# A nanobody against a HicA family toxin

A lysine on a helix of the target, a HicA family toxin from a type II toxin-antitoxin system, offered this nanobody both a charged tip and a greasy stem. Each structure and outcome below reflects a computational prediction, not a laboratory measurement.

Target sequence: MPKWKPCKRRVFIKKLVQLDFNVPEPGGRHFYMRHGTKVLTIPTNDEYSVPLLKMMIKELEKLIGRTITLEEWDKL

Starting nanobody: QVQLVESGGGLVQPGGSLRLSCVDSRSISDILSRNWYRQAPGKERELVAALLDDGITKYADSVKGRFTISRDNAKNTVYLQMRDLKPEDTAVYYCNLLLWDPSRPSPWGQGTQVTVSS

This is the structural model for those sequences.
Amino acid sequence: MPKWKPCKRRVFIKKLVQLDFNVPEPGGRHFYMRHGTKVLTIPTNDEYSVPLLKMMIKELEKLIGRTITLEEWDKL
Amino acid sequence: QVQLVESGGGLVQPGGSLRLSCVDSRSISDILSRNWYRQAPGKERELVAALLDDGITKYADSVKGRFTISRDNAKNTVYLQMRDLKPEDTAVYYCNLLLWDPSRPSPWGQGTQVTVSS
Repeated sequence: MPKWKPCKRRVFIKKLVQLDFNVPEPGGRHFYMRHGTKVLTIPTNDEYSVPLLKMMIKELEKLIGRTITLEEWDKL
Repeated sequence: QVQLVESGGGLVQPGGSLRLSCVDSRSISDILSRNWYRQAPGKERELVAALLDDGITKYADSVKGRFTISRDNAKNTVYLQMRDLKPEDTAVYYCNLLLWDPSRPSPWGQGTQVTVSS
């Protein structure tokens, strides 16, 4: 059974691009990524722990207006 | 000190083609995305095309199907092949490198003028 696992920031950014986010924009010390009029701030960590990743997935779901399953996330 | 140098701009008739080049003389590493932006007089600068380090490309809707971004790693060069040019493509075109470290300054070129008129 697949499980949520830590995710590198570089991998996270690439998955967001596959979810139709625009390429990142630098904003001082952080990237920002836009989806339509909505903006997600990308934490500077090189890797996101499972707790942090789950929090970011919830924020991502709010931005795109739907749930993202583990199977979908793993496939990106 | 100049890091990115654009070339290939010029005056062209509607329906014509141009190929823009951007050379990275410093061989900058750890690039997330190689980008082309443009800015027409009186307008905001806009992203035209992006080539990510894994080969994924993104295009503005206004240029999809007409413009192609590519690169030659051996020459540290990124290209923008523009076909079926229209008067609304008239702008200064800038290349830009987006780096994986957002705290590092993103290099920009000086720009190359593209003018499409009959």

Numbering runs sequentially along each chain, without an antibody scheme. That lysine, Lys14, paired with the binder's Asp53 and Asp54 in CDR2, while target Arg10 paired with Asp30 in CDR1. CDR3 spanned the helix and the target's strand residues Pro26 and Phe31.

## 1. I56G, L98F and S103R

Together, I56G, L98F and S103R made predicted binding weaker. In CDR3, Leu98 had rested against target Pro24, Pro26 and Phe31, whereas Phe98 met Val23, Glu25 and Pro26. Gly56 gave up a faint contact with target Val17, and Arg103 reached target Arg29. No single substitution could be blamed, and none was kept.

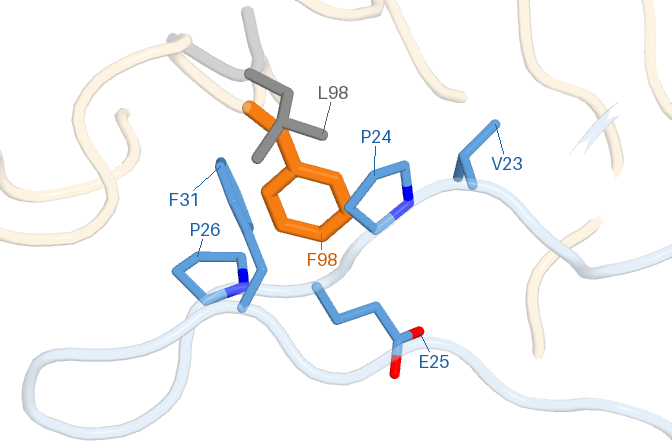
L98F beside target Pro24, Pro26 and Phe31, with the old side chain gray, the new one orange and target residues blue. These views use one predicted model apiece and draw its polar contacts as dashes; a bond that most other predictions lack is treated as absent in the text.

## 2. L52F, K58R and S106L

With L52F, K58R and S106L, the complex was predicted to be more stable. In CDR2, Phe52 retained target Val17 and Val23 but lost Lys14. Arg58 hydrogen-bonded to the target's Val17 backbone, replacing lysine's salt bridge to Asp20. Leu106 made no lasting contact, but nearby Ser103 gained a backbone hydrogen bond with target Gly28. Credit could not be divided, and all three entered the working design.

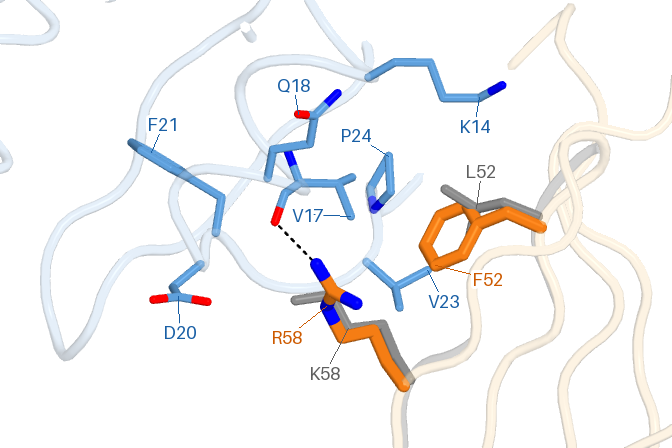
L52F and K58R near target Lys14, Val17, Asp20 and Val23.

## 3. R58K, L98M and W100F

The R58K, L98M and W100F variant lost much of its predicted affinity. It could not be placed reliably on the target, leaving no new contacts to interpret. Altering both Leu98 and Trp100 may have loosened CDR3's hold on the strands and helix together.

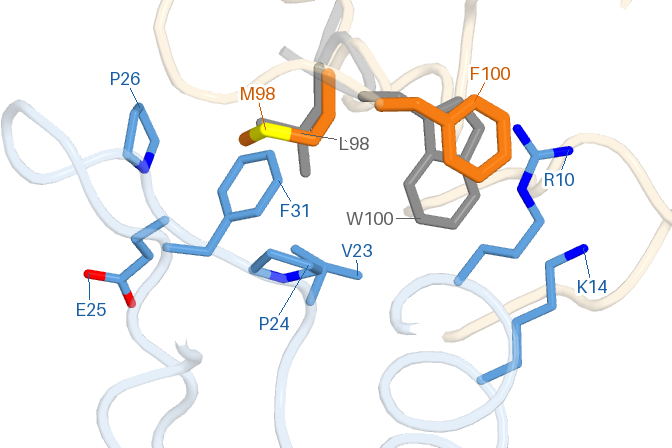
L98M and W100F near target Arg10, Lys14, Pro26 and Phe31.

## 4. L98F

L98F alone made modelled binding far weaker. The ring again left target Pro24 and Phe31 for Val23 and Glu25, and binder Ser103 lost its bond to target Gly28. Branched leucine probably fitted a hydrophobic patch that the larger, flat ring could not. Leu98 stayed.

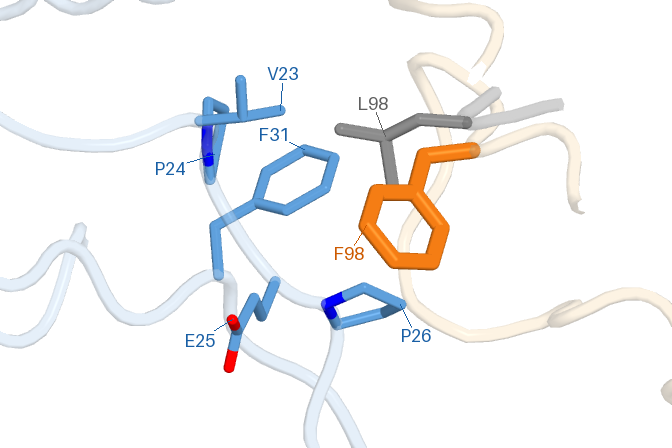
L98F among target Val23, Pro24, Glu25, Pro26 and Phe31.

## 5. R58K, W100F and L106S

Once the binder acquired R58K, W100F and L106S, the computed complex was far less stable. Lys58 recovered its salt bridge to target Asp20, and Ser106 grazed target Pro26. Where Trp100 had covered target Arg10, Ile13 and Lys14, Phe100 reached only Arg10. Reduced helix coverage was a plausible cause, though not isolated here.

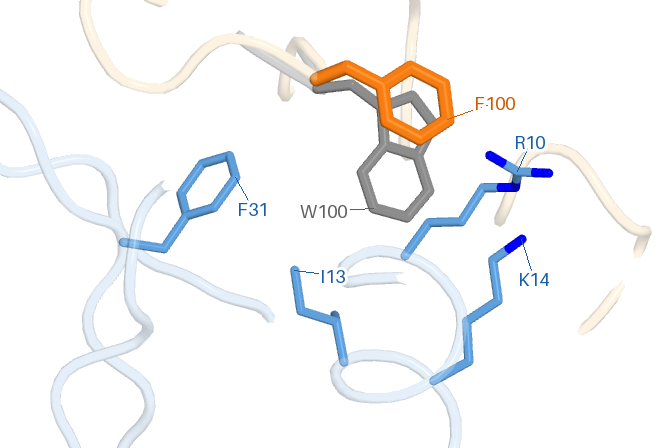
W100F beside target Arg10, Ile13 and Lys14.

## 6. P102Y

The P102Y variant suffered a large drop in predicted affinity. Pro102 in CDR3 had nestled against target Pro26, Arg29, His30 and Phe31. Tyrosine bonded to the Arg29 backbone and reached target Thr44, but lost Pro26 and His30, while binder Leu32 parted from Phe31. Compact, rigid proline may have held the loop in a suitable shape, and it was retained.

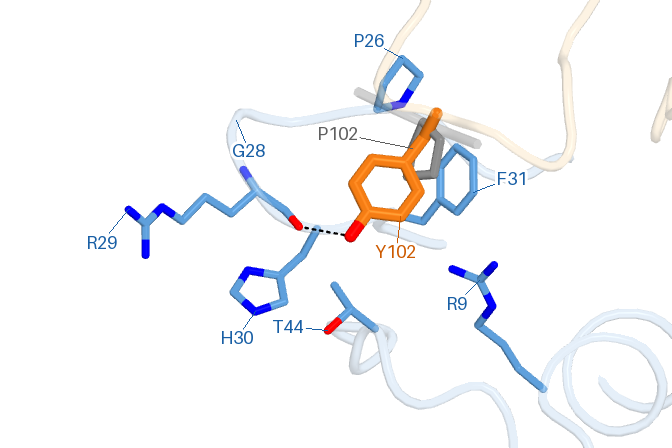
P102Y near target Pro26, Arg29, His30, Phe31 and Thr44.

## 7. F52L

F52L made predicted binding stronger. The restored leucine touched target Lys14 and Val17 instead of Val17 and Val23. Binder Leu47 also left target Val23, and Ser103 lost its bond to target Gly28, so the contacts did not clearly explain the gain. This became the working design, still carrying K58R and S106L.

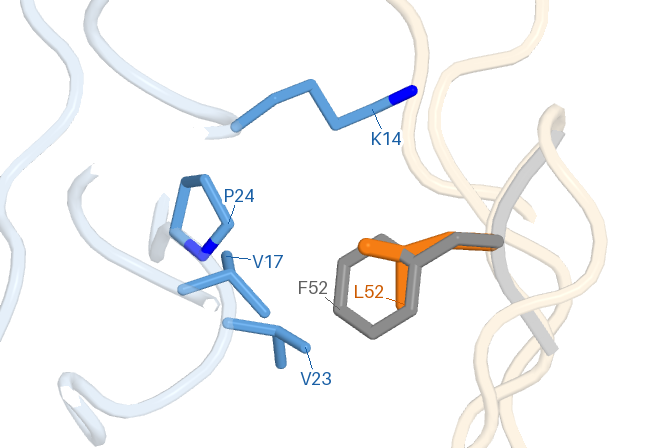
F52L beside target Lys14, Val17 and Val23.

## 8. W100F

With W100F alone, the modelled complex was much less stable. Phenylalanine preserved the backbone hydrogen bond to target Arg9 and the packing against Arg10 and Ile13, but neither it nor binder Leu52 touched Lys14. Tryptophan's broader ring system was probably needed to reach the lysine's stem.

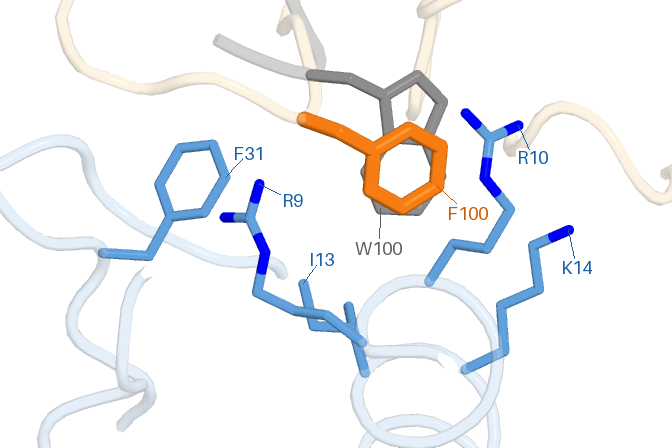
W100F against target Arg9, Arg10, Ile13 and Lys14.

## 9. L32V

The L32V variant lost a great deal of computed affinity. Valine in CDR1 still touched target Pro24 and Phe31, so its own contacts did not explain the result. Elsewhere, binder Leu52 traded target Val17 for Val23, and Trp100 left target Lys14, suggesting that the shorter side chain shifted how the binder sat.

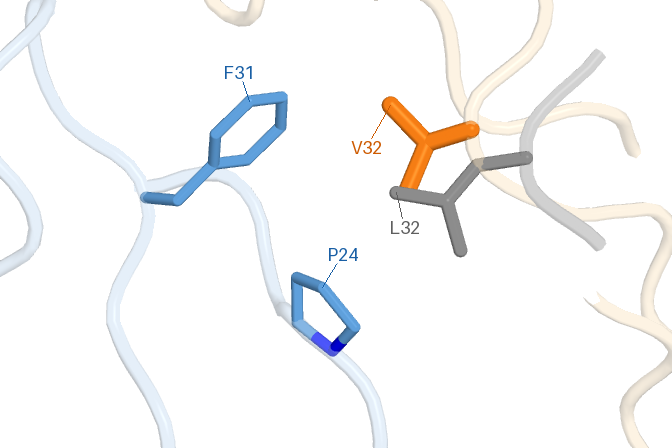
L32V beside target Pro24 and Phe31.

## 10. D54Q

D54Q made predicted binding much weaker. Aspartate had lain against target Lys14 and formed a salt bridge with it, whereas neutral glutamine only brushed Arg10 and Lys14. Binder Asp53 switched to Arg10, and Leu52 and Trp100 both lost the lysine. The negative charge may have held Lys14 where those hydrophobic side chains could reach it.

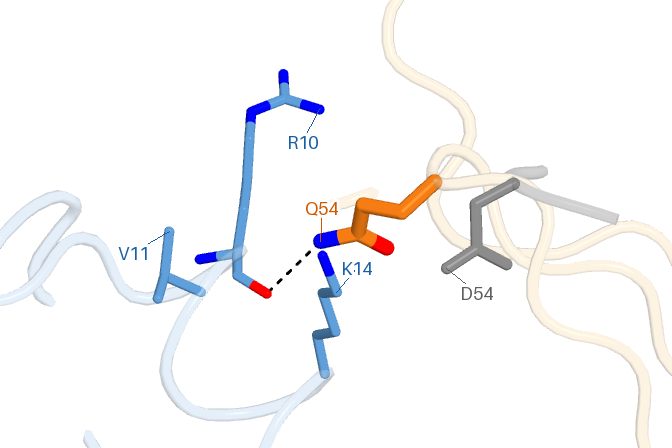
D54Q near target Arg10 and Lys14.

## 11. L52Y

With L52Y, the complex was expected to be about as stable as before. Tyrosine exchanged target Lys14 for Val23 and kept Val17, while binder Ser103 regained its bond to target Gly28. Phenylalanine had made similar contacts yet trailed leucine, a difference the contacts left unexplained. The working design kept Leu52.

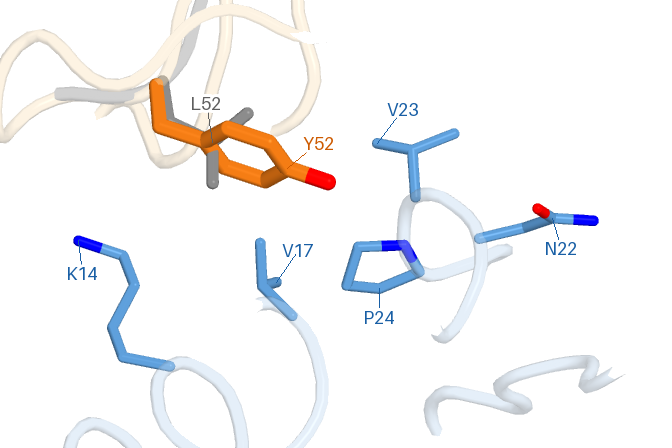
L52Y beside target Lys14, Val17 and Val23.

## 12. W100M

The W100M variant fell sharply in predicted affinity. Methionine kept the backbone bond to target Arg9 and the contact with Arg10 but missed Ile13 and Lys14, and binder Pro102 left target Pro26. A slender hydrophobic chain apparently could not replace tryptophan's flat surface.

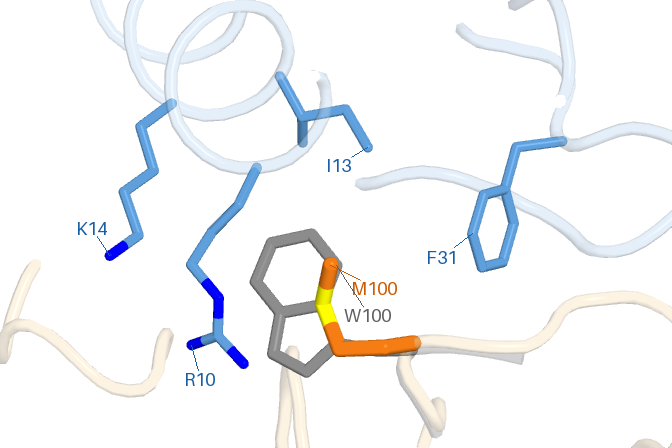
W100M near target Arg10, Ile13 and Lys14.

## 13. D30E, A50E and R58N

Combining D30E, A50E and R58N made computed binding far weaker. No dependable arrangement of the complex emerged. Binder Ala50 and Arg58 had both touched target Val23, and a glutamate beside that nonpolar residue may have been costly, although any of the substitutions could have contributed.

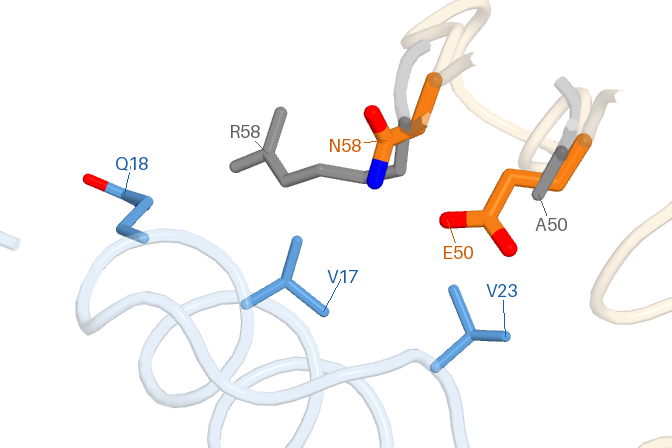
R58N and A50E near target Val17, Gln18 and Val23.

## 14. D30Y, L32F and R58G

After D30Y, L32F and R58G, the predicted complex was far less stable. Its geometry was too uncertain to read. The substitutions removed the charge facing target Arg10, added bulk beside Pro24 and Phe31, and deleted the side chain next to Val17, but their effects could not be separated.

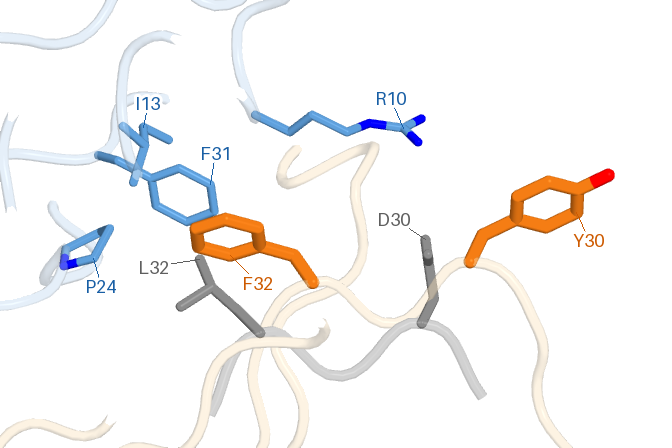
L32F and D30Y near target Arg10, Pro24 and Phe31.

## 15. D30G, D54Y and R58P

The D30G, D54Y and R58P variant lost much of its modelled affinity. Gly30 no longer held target Arg10, Tyr54 lay against target Arg10 and Lys14 without pairing charges, and Pro58 touched target Val17 without a hydrogen bond. Binder Asp53 again swung from Lys14 to Arg10. Lost salt bridges probably contributed.

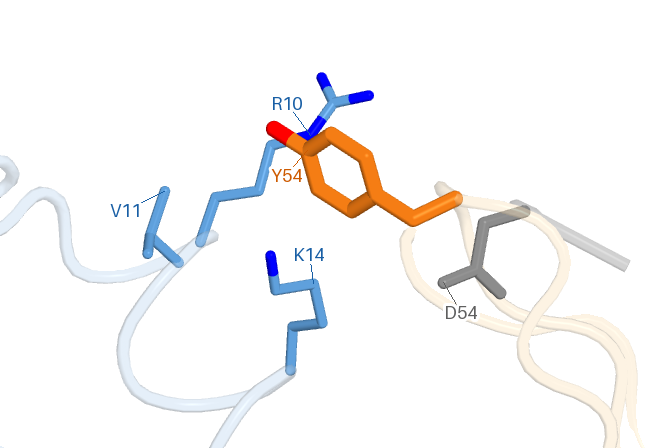
D54Y beside target Arg10, Val11 and Lys14.

## 16. W100R

W100R made predicted binding far weaker. The binder no longer had a trustworthy placement. Tryptophan had sat among target Arg9, Arg10, Ile13 and Lys14, where arginine would likely bring charge repulsion as well as poorer hydrophobic packing.

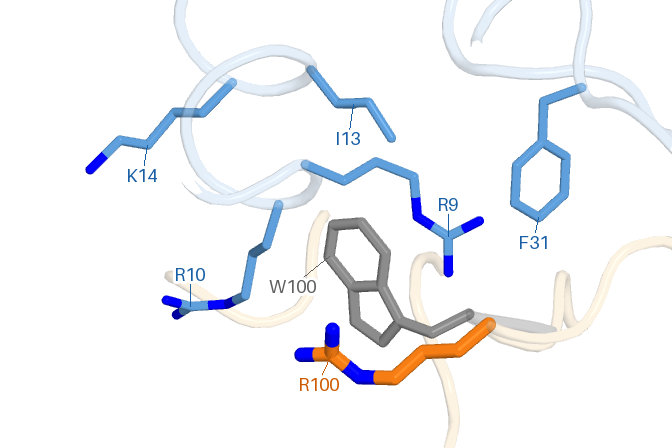
W100R near target Arg9, Arg10, Ile13 and Lys14.

## 17. D30W, L52Q and L98Y

Given D30W, L52Q and L98Y, the complex was computed to be much less stable. New contacts could not be assigned with confidence. Possible causes included losing the salt bridge to target Arg10, placing a polar group beside Val17, and crowding Pro24 and Phe31 with a ring.

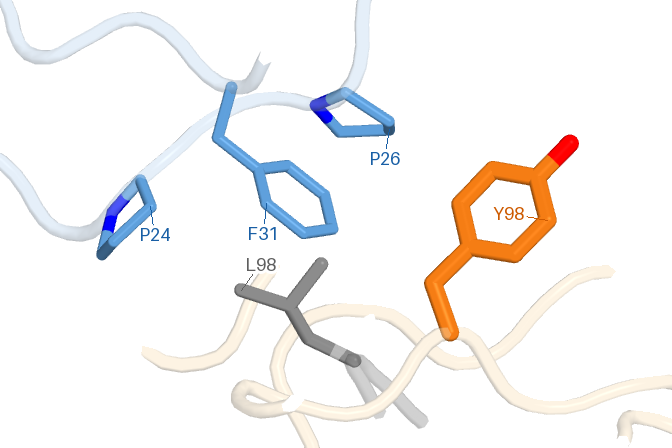
L98Y beside target Pro24, Pro26 and Phe31.

## The resulting design

Variant 7 was the best overall, differing from the start only by K58R and S106L. It was predicted to bind better than the starting nanobody, with moderate confidence in the interface. Neither substitution was tested alone, though only Arg58 made steady target contacts.

Final sequence: QVQLVESGGGLVQPGGSLRLSCVDSRSISDILSRNWYRQAPGKERELVAALLDDGITRYADSVKGRFTISRDNAKNTVYLQMRDLKPEDTAVYYCNLLLWDPSRPLPWGQGTQVTVSS

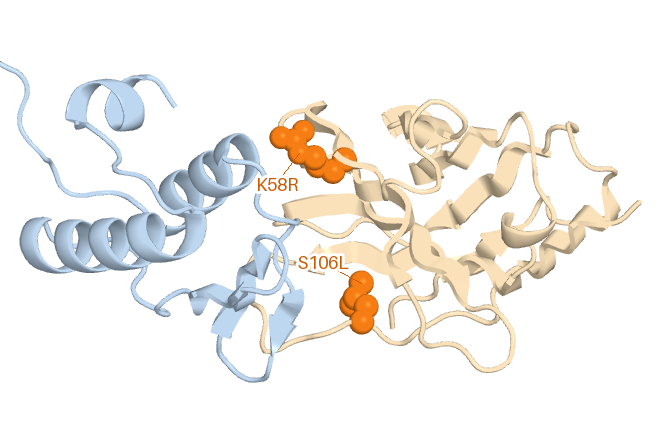
The whole final complex, with the target pale blue, the binder pale orange and the K58R and S106L side chains as orange spheres.

## What the target wanted

The predictions favored a binder that met the basic helix with both a broad ring and negative charge. Trp100 covered target Arg10, Ile13 and Lys14, while Asp54 paired with that lysine. Binder Asp30 and Asp53 added salt bridges, though neither was tested alone.

Around target Pro24, Pro26 and Phe31, the preferred binder residues were leucines at 32 and 98 and proline at 102. Near target Val17 and Val23, position 52 accepted leucine or tyrosine, alongside a small Ala50 and a hydrogen-bonding Arg58 whose individual importance remained unresolved.

The predictions argued against a smaller or positively charged residue at binder position 100, neutralizing 54, shortening 32, and placing aromatic rings at 98 or 102.